User: The target is a thioesterase domain-containing protein from Pseudomonadota: MDKAERLQLFQMWFSDTIPHNKALGLQVIDARRGFASMRLEWRDELVGNPETGVLAGGPLTAMLDGCCGMAVATMLKEPMPFATLDLRIDYAKPATPGKAVIAEAECYRITSSVAFTRAFAHHGDAKDPIAAAAGTFMLGTKGQVTQAQSIGAETKI

The starting design is a 66-residue minibinder: MSRYAREFERLERRYLELAEQGDPKGVVRIAQQMSALVARAERDGDPDAARFRARFGDLLARYLMQ

Predicted complex (target, then binder):
Amino acid sequence: MDKAERLQLFQMWFSDTIPHNKALGLQVIDARRGFASMRLEWRDELVGNPETGVLAGGPLTAMLDGCCGMAVATMLKEPMPFATLDLRIDYAKPATPGKAVIAEAECYRITSSVAFTRAFAHHGDAKDPIAAAAGTFMLGTKGQVTQAQSIGAETKI
Amino acid sequence: MSRYAREFERLERRYLELAEQGDPKGVVRIAQQMSALVARAERDGDPDAARFRARFGDLLARYLMQ
């Protein structure tokens, strides 16, 4: 399967599993074992500050979460549910109005139950990021999503 | 069985045949048709649309993860 065919299938799968990301226009531009990259074109609808044209934080958060999740998916040998356990984002600077955003994510460790990721959002140079993210994903969770942990059977203390 | 269910089963069979044959161009082409069919079933309120969506996602995931 060539790269273009692989990316088309990953794009369809991503849009199928996370419909909100289709509405944002997130495009898969690379997907390899433990790595994913996505592109988000700048659009007026995504602006958080209309005076400056700076993108809202929500689109960037969704992009980073989706890209990290795809990096995790590329590590799996069979379909299984997984959910974001934690995602921390450091917003280093505002996105430049009019420029596309590139996200690059790596799954750098995976166990039977947890995957660990890091990602950067940037305008072409990952050493000059708009945002940096660190995420963890719970594997094998049937329909569960990340929740604030409480004391009890499902608590992380 | 609805008209969407019959067509979905036909496309699913074709998808699986092409995947087994190792024809990724054919798989992409059929996957595009399945995506469009599922979207139409959803817009028309077909009672099986959610089932089609779930099965299509599973087919994509299994092909990508092999």
């Amino acid at each position: 399967m060539d790269k273009a065919e692989r990316l088309q299938l990953f794009q369809m799968w991503f849009s199928d599993t996370i419909p909100h990301n289709k509405a944002l226009g997130l495009q898969v531009i690379d997907a390899r074992r433990g790595f994913a990259s996505m592109r988000l074109e700048w659009r007026d609808e995504l602006v958080g500050n209309p005076e400056t044209g700076v993108l809202a934080g929500g689109p960037l958060t969704a992009m980073l979460d989706g890209c990290c999740g795809m990096a995790v998916a590329t590590m799996l040998k069979e379909p299984m549910p997984f959910a974001t356990l934690d995602l921390r984002i450091d917003y280093a600077k505002p996105a430049t109005p009019g420029k596309a955003v590139i996200a690059e994510a790596e799954c750098y460790r995976i166990t039977s139950s947890v995957a660990f990721t890091r990602a950067f959002a940037h305008h072409g140079d990952a050493k000059d990021p708009i945002a940096a993210a660190a995420g963890t994903f719970m594997l094998g969770t049937k329909g569960q999503v990340t929740q604030a942990q409480s004391i009890g059977a499902e608590t992380k203390i | 069985m609805s008209r969407y269910a019959r067509e979905f089963e036909r496309l699913e069979r074709r998808y699986l045949e092409l995947a087994e044959q190792g024809d990724p161009k054919g798989v992409v082409r059929i996957a595009q048709q399945m995506s469009a069919l599922v979207a139409r079933a959803e817009r028309d309120g077909d009672p099986d649309a959610a089932r089609f969506r779930a099965r299509f996602g599973d087919l994509l995931a299994r092909y990508l993860m092999q």

Where do they meet?

Advisor: Binder helices 2 and 3 cover a hydrophobic patch formed by the target's helical Leu9, Phe10, Met12 and Trp13, reaching its Asp16 and the loop around Pro79. Every structure here, and every verdict on binding, is computed rather than measured.

User: On binder helix 3, Leu60 touches target Met12 and Trp13, Leu64 touches target Leu9, Phe10 and Trp13, and Met65 meets that loop. Does L60V/L64V/M65R favour binding or disfavour it?

Advisor: It strongly disfavours predicted binding, and no reliable pose emerges. Shorter side chains and a new charge may spoil the hydrophobic fit, though their effects cannot be separated.

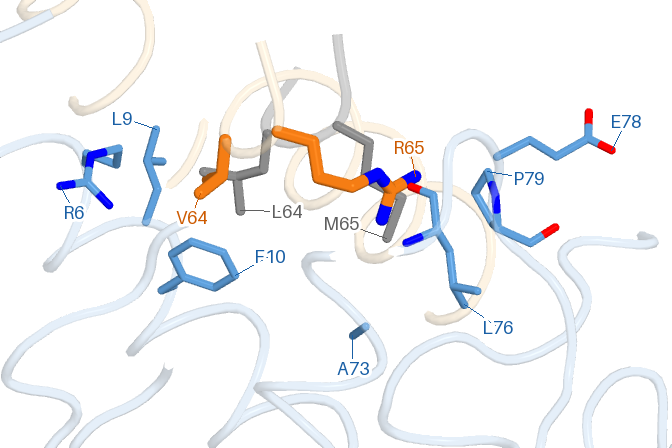
M65R and L64V near target Leu9, Phe10 and Leu76, with old side chains gray, new ones orange and target residues blue. Dashes in these pictures mark polar contacts in a single prediction; the text counts only contacts that most of the models share.

User: Binder Arg51, on helix 3, has no lasting target contact. Is R51A better, worse or a tie?

Advisor: A predicted tie. Alanine makes no steady contact either, which probably explains it.

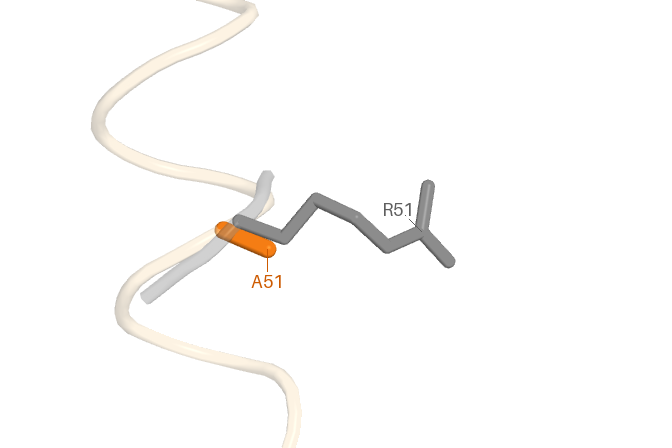
R51A, with no target residue close enough to draw.

User: Would dropping L64K, at the leucine against target Leu9, Phe10 and Trp13, mean missing a better binder?

Advisor: No, predicted binding declines sharply, leaving no trustworthy pose. Burying a charge in this patch is probably too costly.

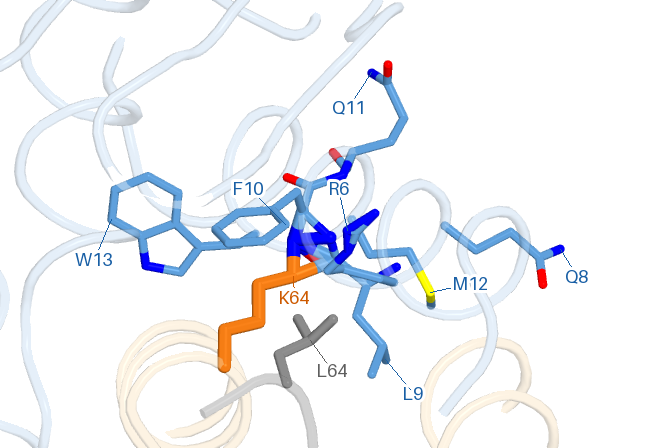
L64K beside target Leu9, Phe10 and Trp13.

User: L60Y/A61S/L64F replaces both patch-facing leucines and the alanine touching target Trp13 and Pro79. What happens to binding?

Advisor: Predicted binding decreases greatly, so the starting design remains the incumbent. The mutant cannot be placed reliably; the rings may crowd the patch, but serine could also contribute.

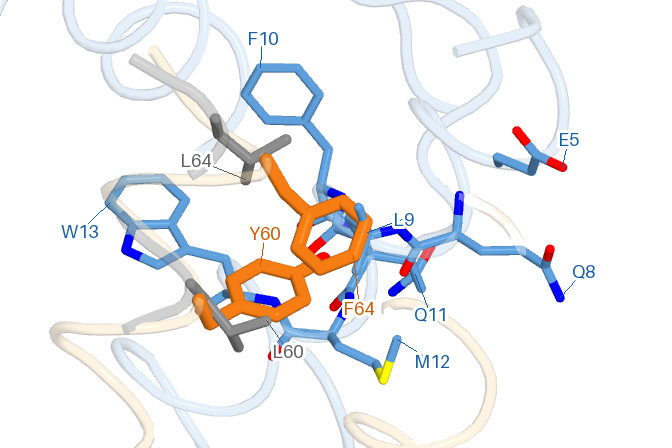
L60Y and L64F, overlaid on the earlier pose, near target Leu9, Met12 and Trp13.

User: What happens to affinity with A61H alone, at that alanine beside target Trp13 and Pro79?

Advisor: Predicted affinity rises greatly, making this the incumbent. Histidine keeps both contacts, reaches target Leu76 and hydrogen-bonds to its backbone, while binder Met65 moves from the loop to target Phe10. A polar ring seems suited to bridging patch and loop.

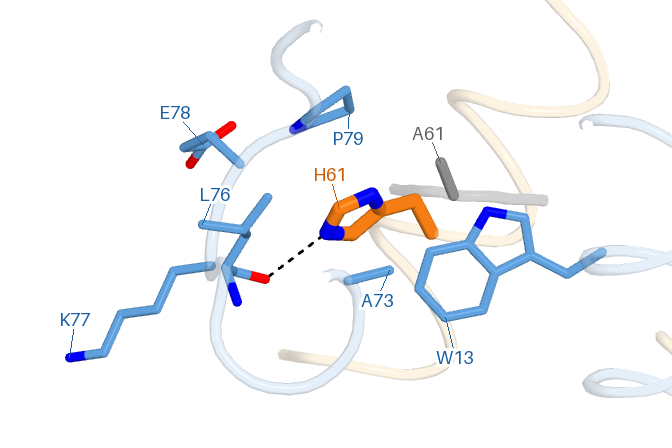
A61H among target Trp13, Leu76 and Pro79.

User: Binder Ala39, on helix 2, has no steady partner. Does A39I favour binding or disfavour it?

Advisor: Neither, the prediction suggests, so it is not kept. Isoleucine only grazes target Lys22, probably burying little surface.

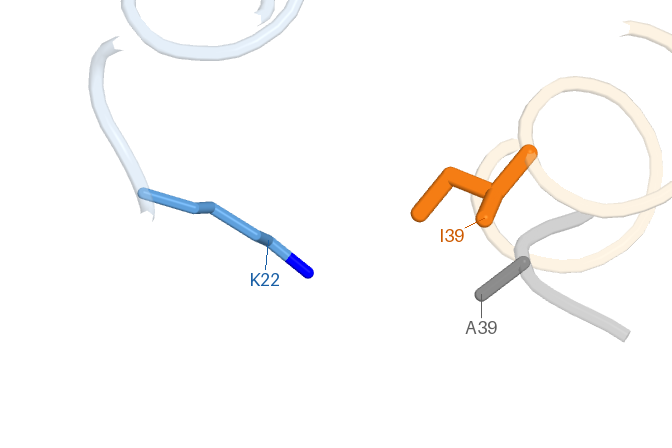
A39I near target Lys22.

User: Binder Gln32, on helix 2, rests against target Met12. How would you tag Q32I: better, worse or tie?

Advisor: Worse, as modelled. Isoleucine still meets Met12, but binder Val27 loses target Leu9. Branching near the backbone may disturb the fit.

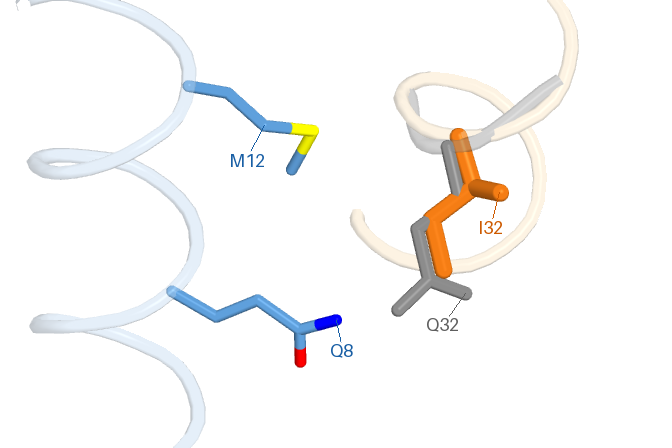
Q32I beside target Gln8 and Met12.

User: Binder Glu9, on helix 1, and Ala39 lack steady contacts; Asp58, on helix 3, touches target Pro79. Would skipping E9L/A39I/D58A mean missing a better binder?

Advisor: Yes, it is predicted to bind better and becomes the incumbent. The new leucine reaches target Ile157, the alanine retains Pro79, and the isoleucine finds no steady partner. Added hydrophobic contact or reduced negative charge may help, but no single mutation can be credited.

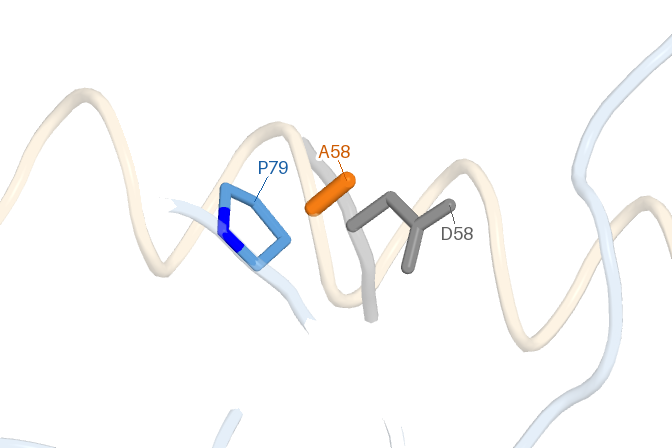
D58A beside target Pro79.

User: Binder Ala31, on helix 2, sits against target Met12. If A31Y goes in, what happens to binding?

Advisor: Computed binding decreases steeply. Tyrosine still touches Met12, but binder Val28 loses target Glu5 and binder His61 loses target Trp13. The large ring probably wedges the surfaces apart.

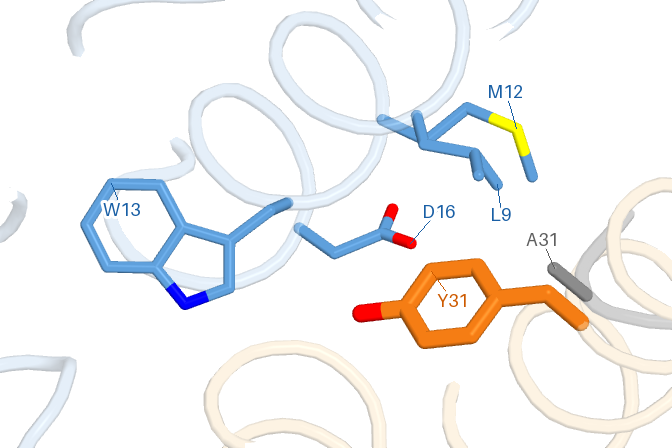
A31Y near target Leu9, Met12 and Trp13.

User: What does Q32R, replacing the glutamine against target Met12, do to affinity?

Advisor: Predicted affinity holds steady, and the incumbent stays. Arginine trades the Met12 contact for a hydrogen bond to target Gln8, apparently an even exchange.

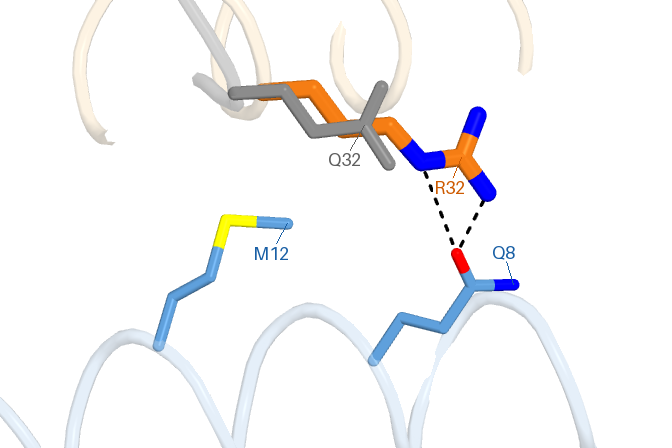
Q32R near target Gln8 and Met12.

User: Binder Phe8, on helix 1, touches target Ile157. On helix 3, Arg53 forms a salt bridge with target Asp16, and binder Leu60 meets target Met12 and Trp13. Does F8D/R53A/L60P favour binding or disfavour it?

Advisor: It heavily disfavours modelled binding, with no dependable pose. Proline may break the helix, although losing the ring or salt bridge could matter too.

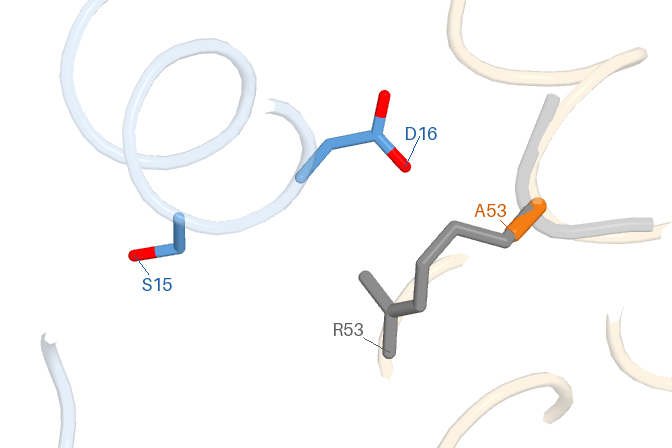
R53A, overlaid on the earlier pose, near target Ser15 and Asp16.

User: Q32R/E42T replaces the glutamine against target Met12 and a helix 2 glutamate without steady contacts. Better, worse or tie?

Advisor: Better by prediction, and both join the incumbent. Arginine now hydrogen-bonds to target Gln8 while keeping Met12, and threonine brushes target Pro19. Binder Val38 and Ile39 gain target Thr17, though some helix 3 contacts go. Since Q32R alone ties, E42T seems to matter, by itself or with arginine, perhaps letting helix 2 settle closer.

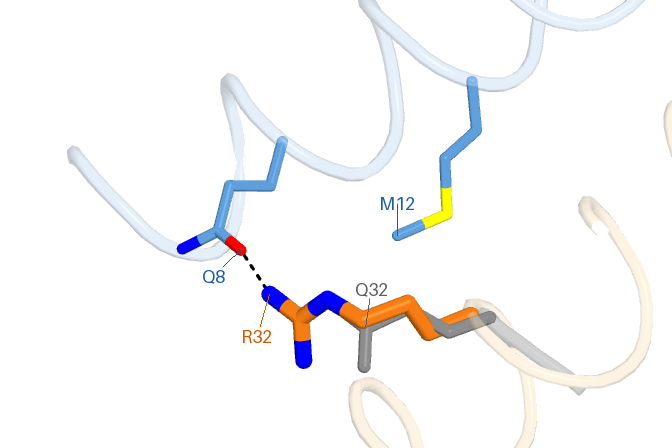
Q32R beside target Gln8 and Met12.

User: On binder helix 3, Arg53 now touches target Thr17 and Ile18, hydrogen-bonding to Thr17 and the Trp13 backbone. Binder Ala54 grazes target Ala153, and binder Arg55 meets target Ile157. Would omitting R53L/A54M/R55Y mean missing a better binder?

Advisor: No, expected binding is about the same. Leucine keeps target Thr17, methionine skims target Thr155, and tyrosine meets target Ser150. A new hydrogen bond from binder Ser35 to Thr17 may offset those lost.

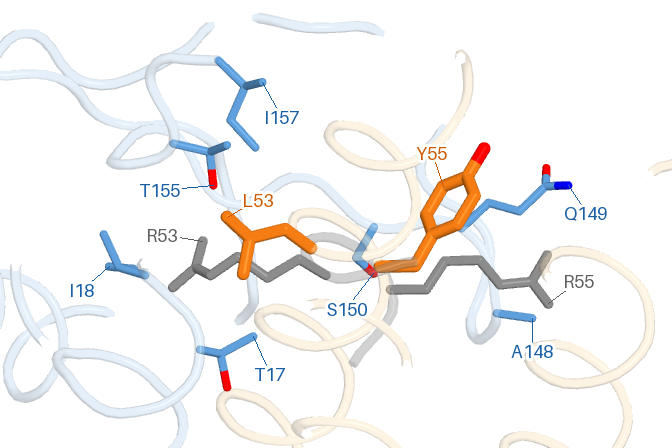
R55Y and R53L near target Thr17, Ser150 and Ile157.

User: R53N/G57F/H61V replaces that same Arg53, a helix 3 glycine grazing target Trp13, and the histidine now bonded to the backbone of target Ala73 and Leu76. What happens to binding?

Advisor: Predicted binding decreases greatly. Phenylalanine lies against Trp13, but asparagine scarcely reaches target Thr17 and valine holds no steady contact. Losing histidine's grip on the loop is a plausible cause, though not isolated here.

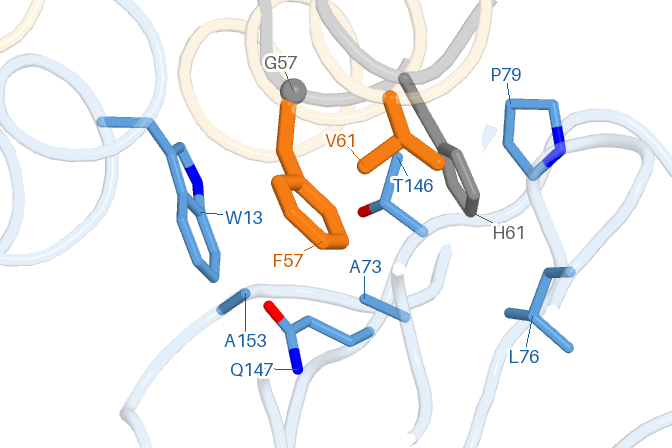
H61V and G57F near target Trp13, Ala73, Leu76 and Pro79.

User: Binder Ser35, on helix 2, touches target Met12, and binder Arg51 now meets target Ile157. What happens to affinity with S35A/R51A?

Advisor: Computed affinity holds steady. Ala35 keeps the Met12 contact and Ala51 only skims the target's tail, suggesting that neither the hydroxyl nor the arginine is essential.

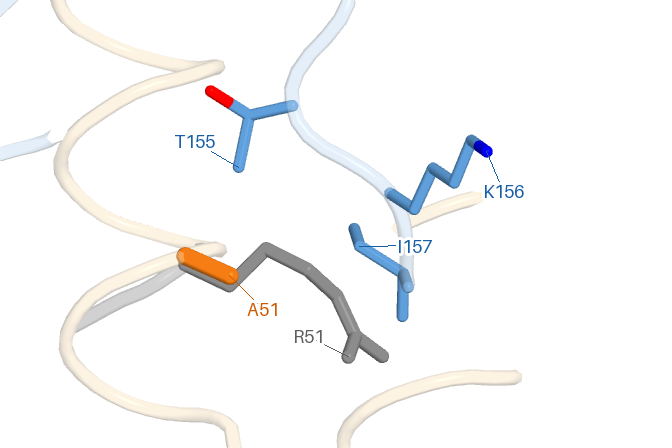
R51A near target Thr155, Lys156 and Ile157.

User: On binder helix 3, Ala50 has no steady partner and Ala58 touches target Pro79. Does A50D/A58V favour binding or disfavour it?

Advisor: Neither, by prediction. Aspartate finds no partner and valine keeps Pro79. Binder Arg53 loses its hydrogen bonds, so these may contribute little.

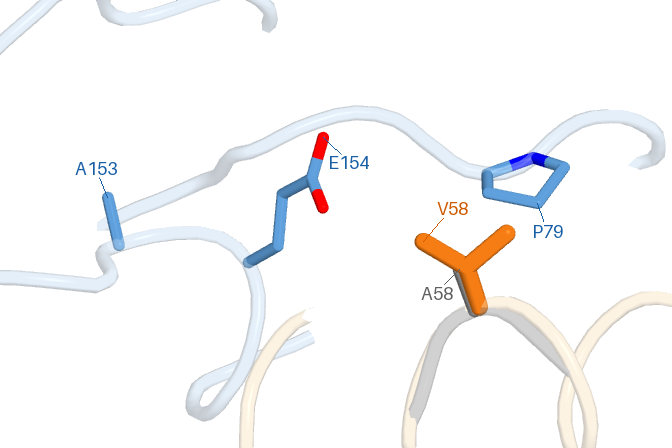
A58V near target Pro79, Ala153 and Glu154.

User: R53T/R55L replaces the arginines touching target Thr17 and Ile157, respectively. Better, worse or tie?

Advisor: A modelled tie, so the incumbent stays. The pose shifts, threonine just brushes Thr17, and leucine has no lasting contact. Both arginines appear replaceable.

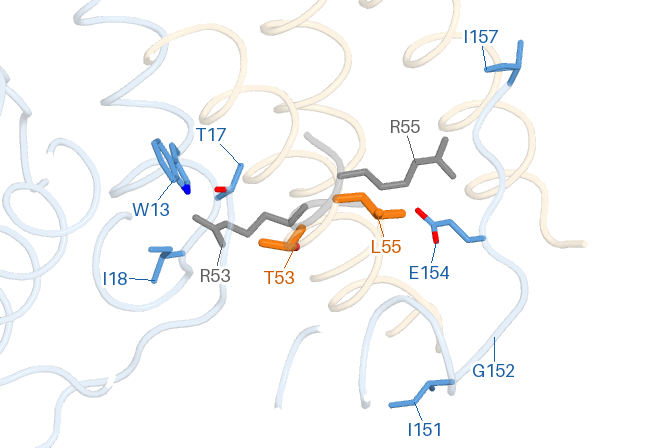
R53T and R55L near target Thr17, Ile18 and Ile157.

User: Which design is best overall?

Advisor: The one carrying E9L, Q32R, A39I, E42T, D58A and A61H, predicted to bind far better than the start, with a confidently modelled interface: MSRYAREFLRLERRYLELAEQGDPKGVVRIARQMSALVIRATRDGDPDAARFRARFGALLHRYLMQ

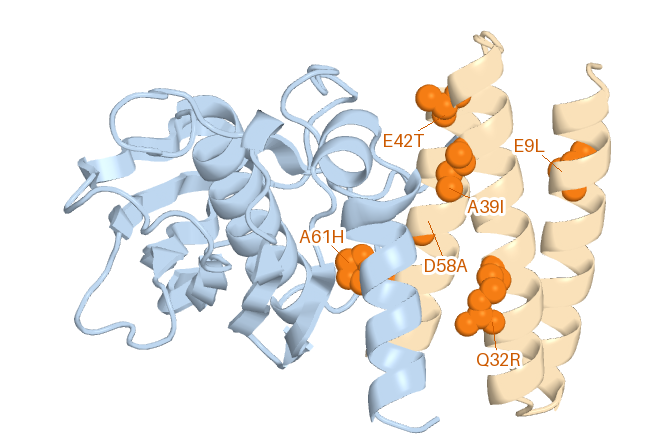
The final complex, with the target pale blue, the binder pale orange and mutated side chains as orange spheres.

User: What does this target want from a binder?

Advisor: The predictions favour leucines at binder positions 60 and 64, covering the target's patch around Leu9 and Trp13, and histidine at 61, linking Trp13 to the loop backbone. On helix 2, they favour a small residue at 31 against target Met12, and a long polar one at 32, with arginine doing best alongside threonine at 42. Binder positions 51, 53 and 55 are more forgiving. The predictions argue against lysine at 64, tyrosine at 31, isoleucine at 32, and combinations that replace the central leucines or His61.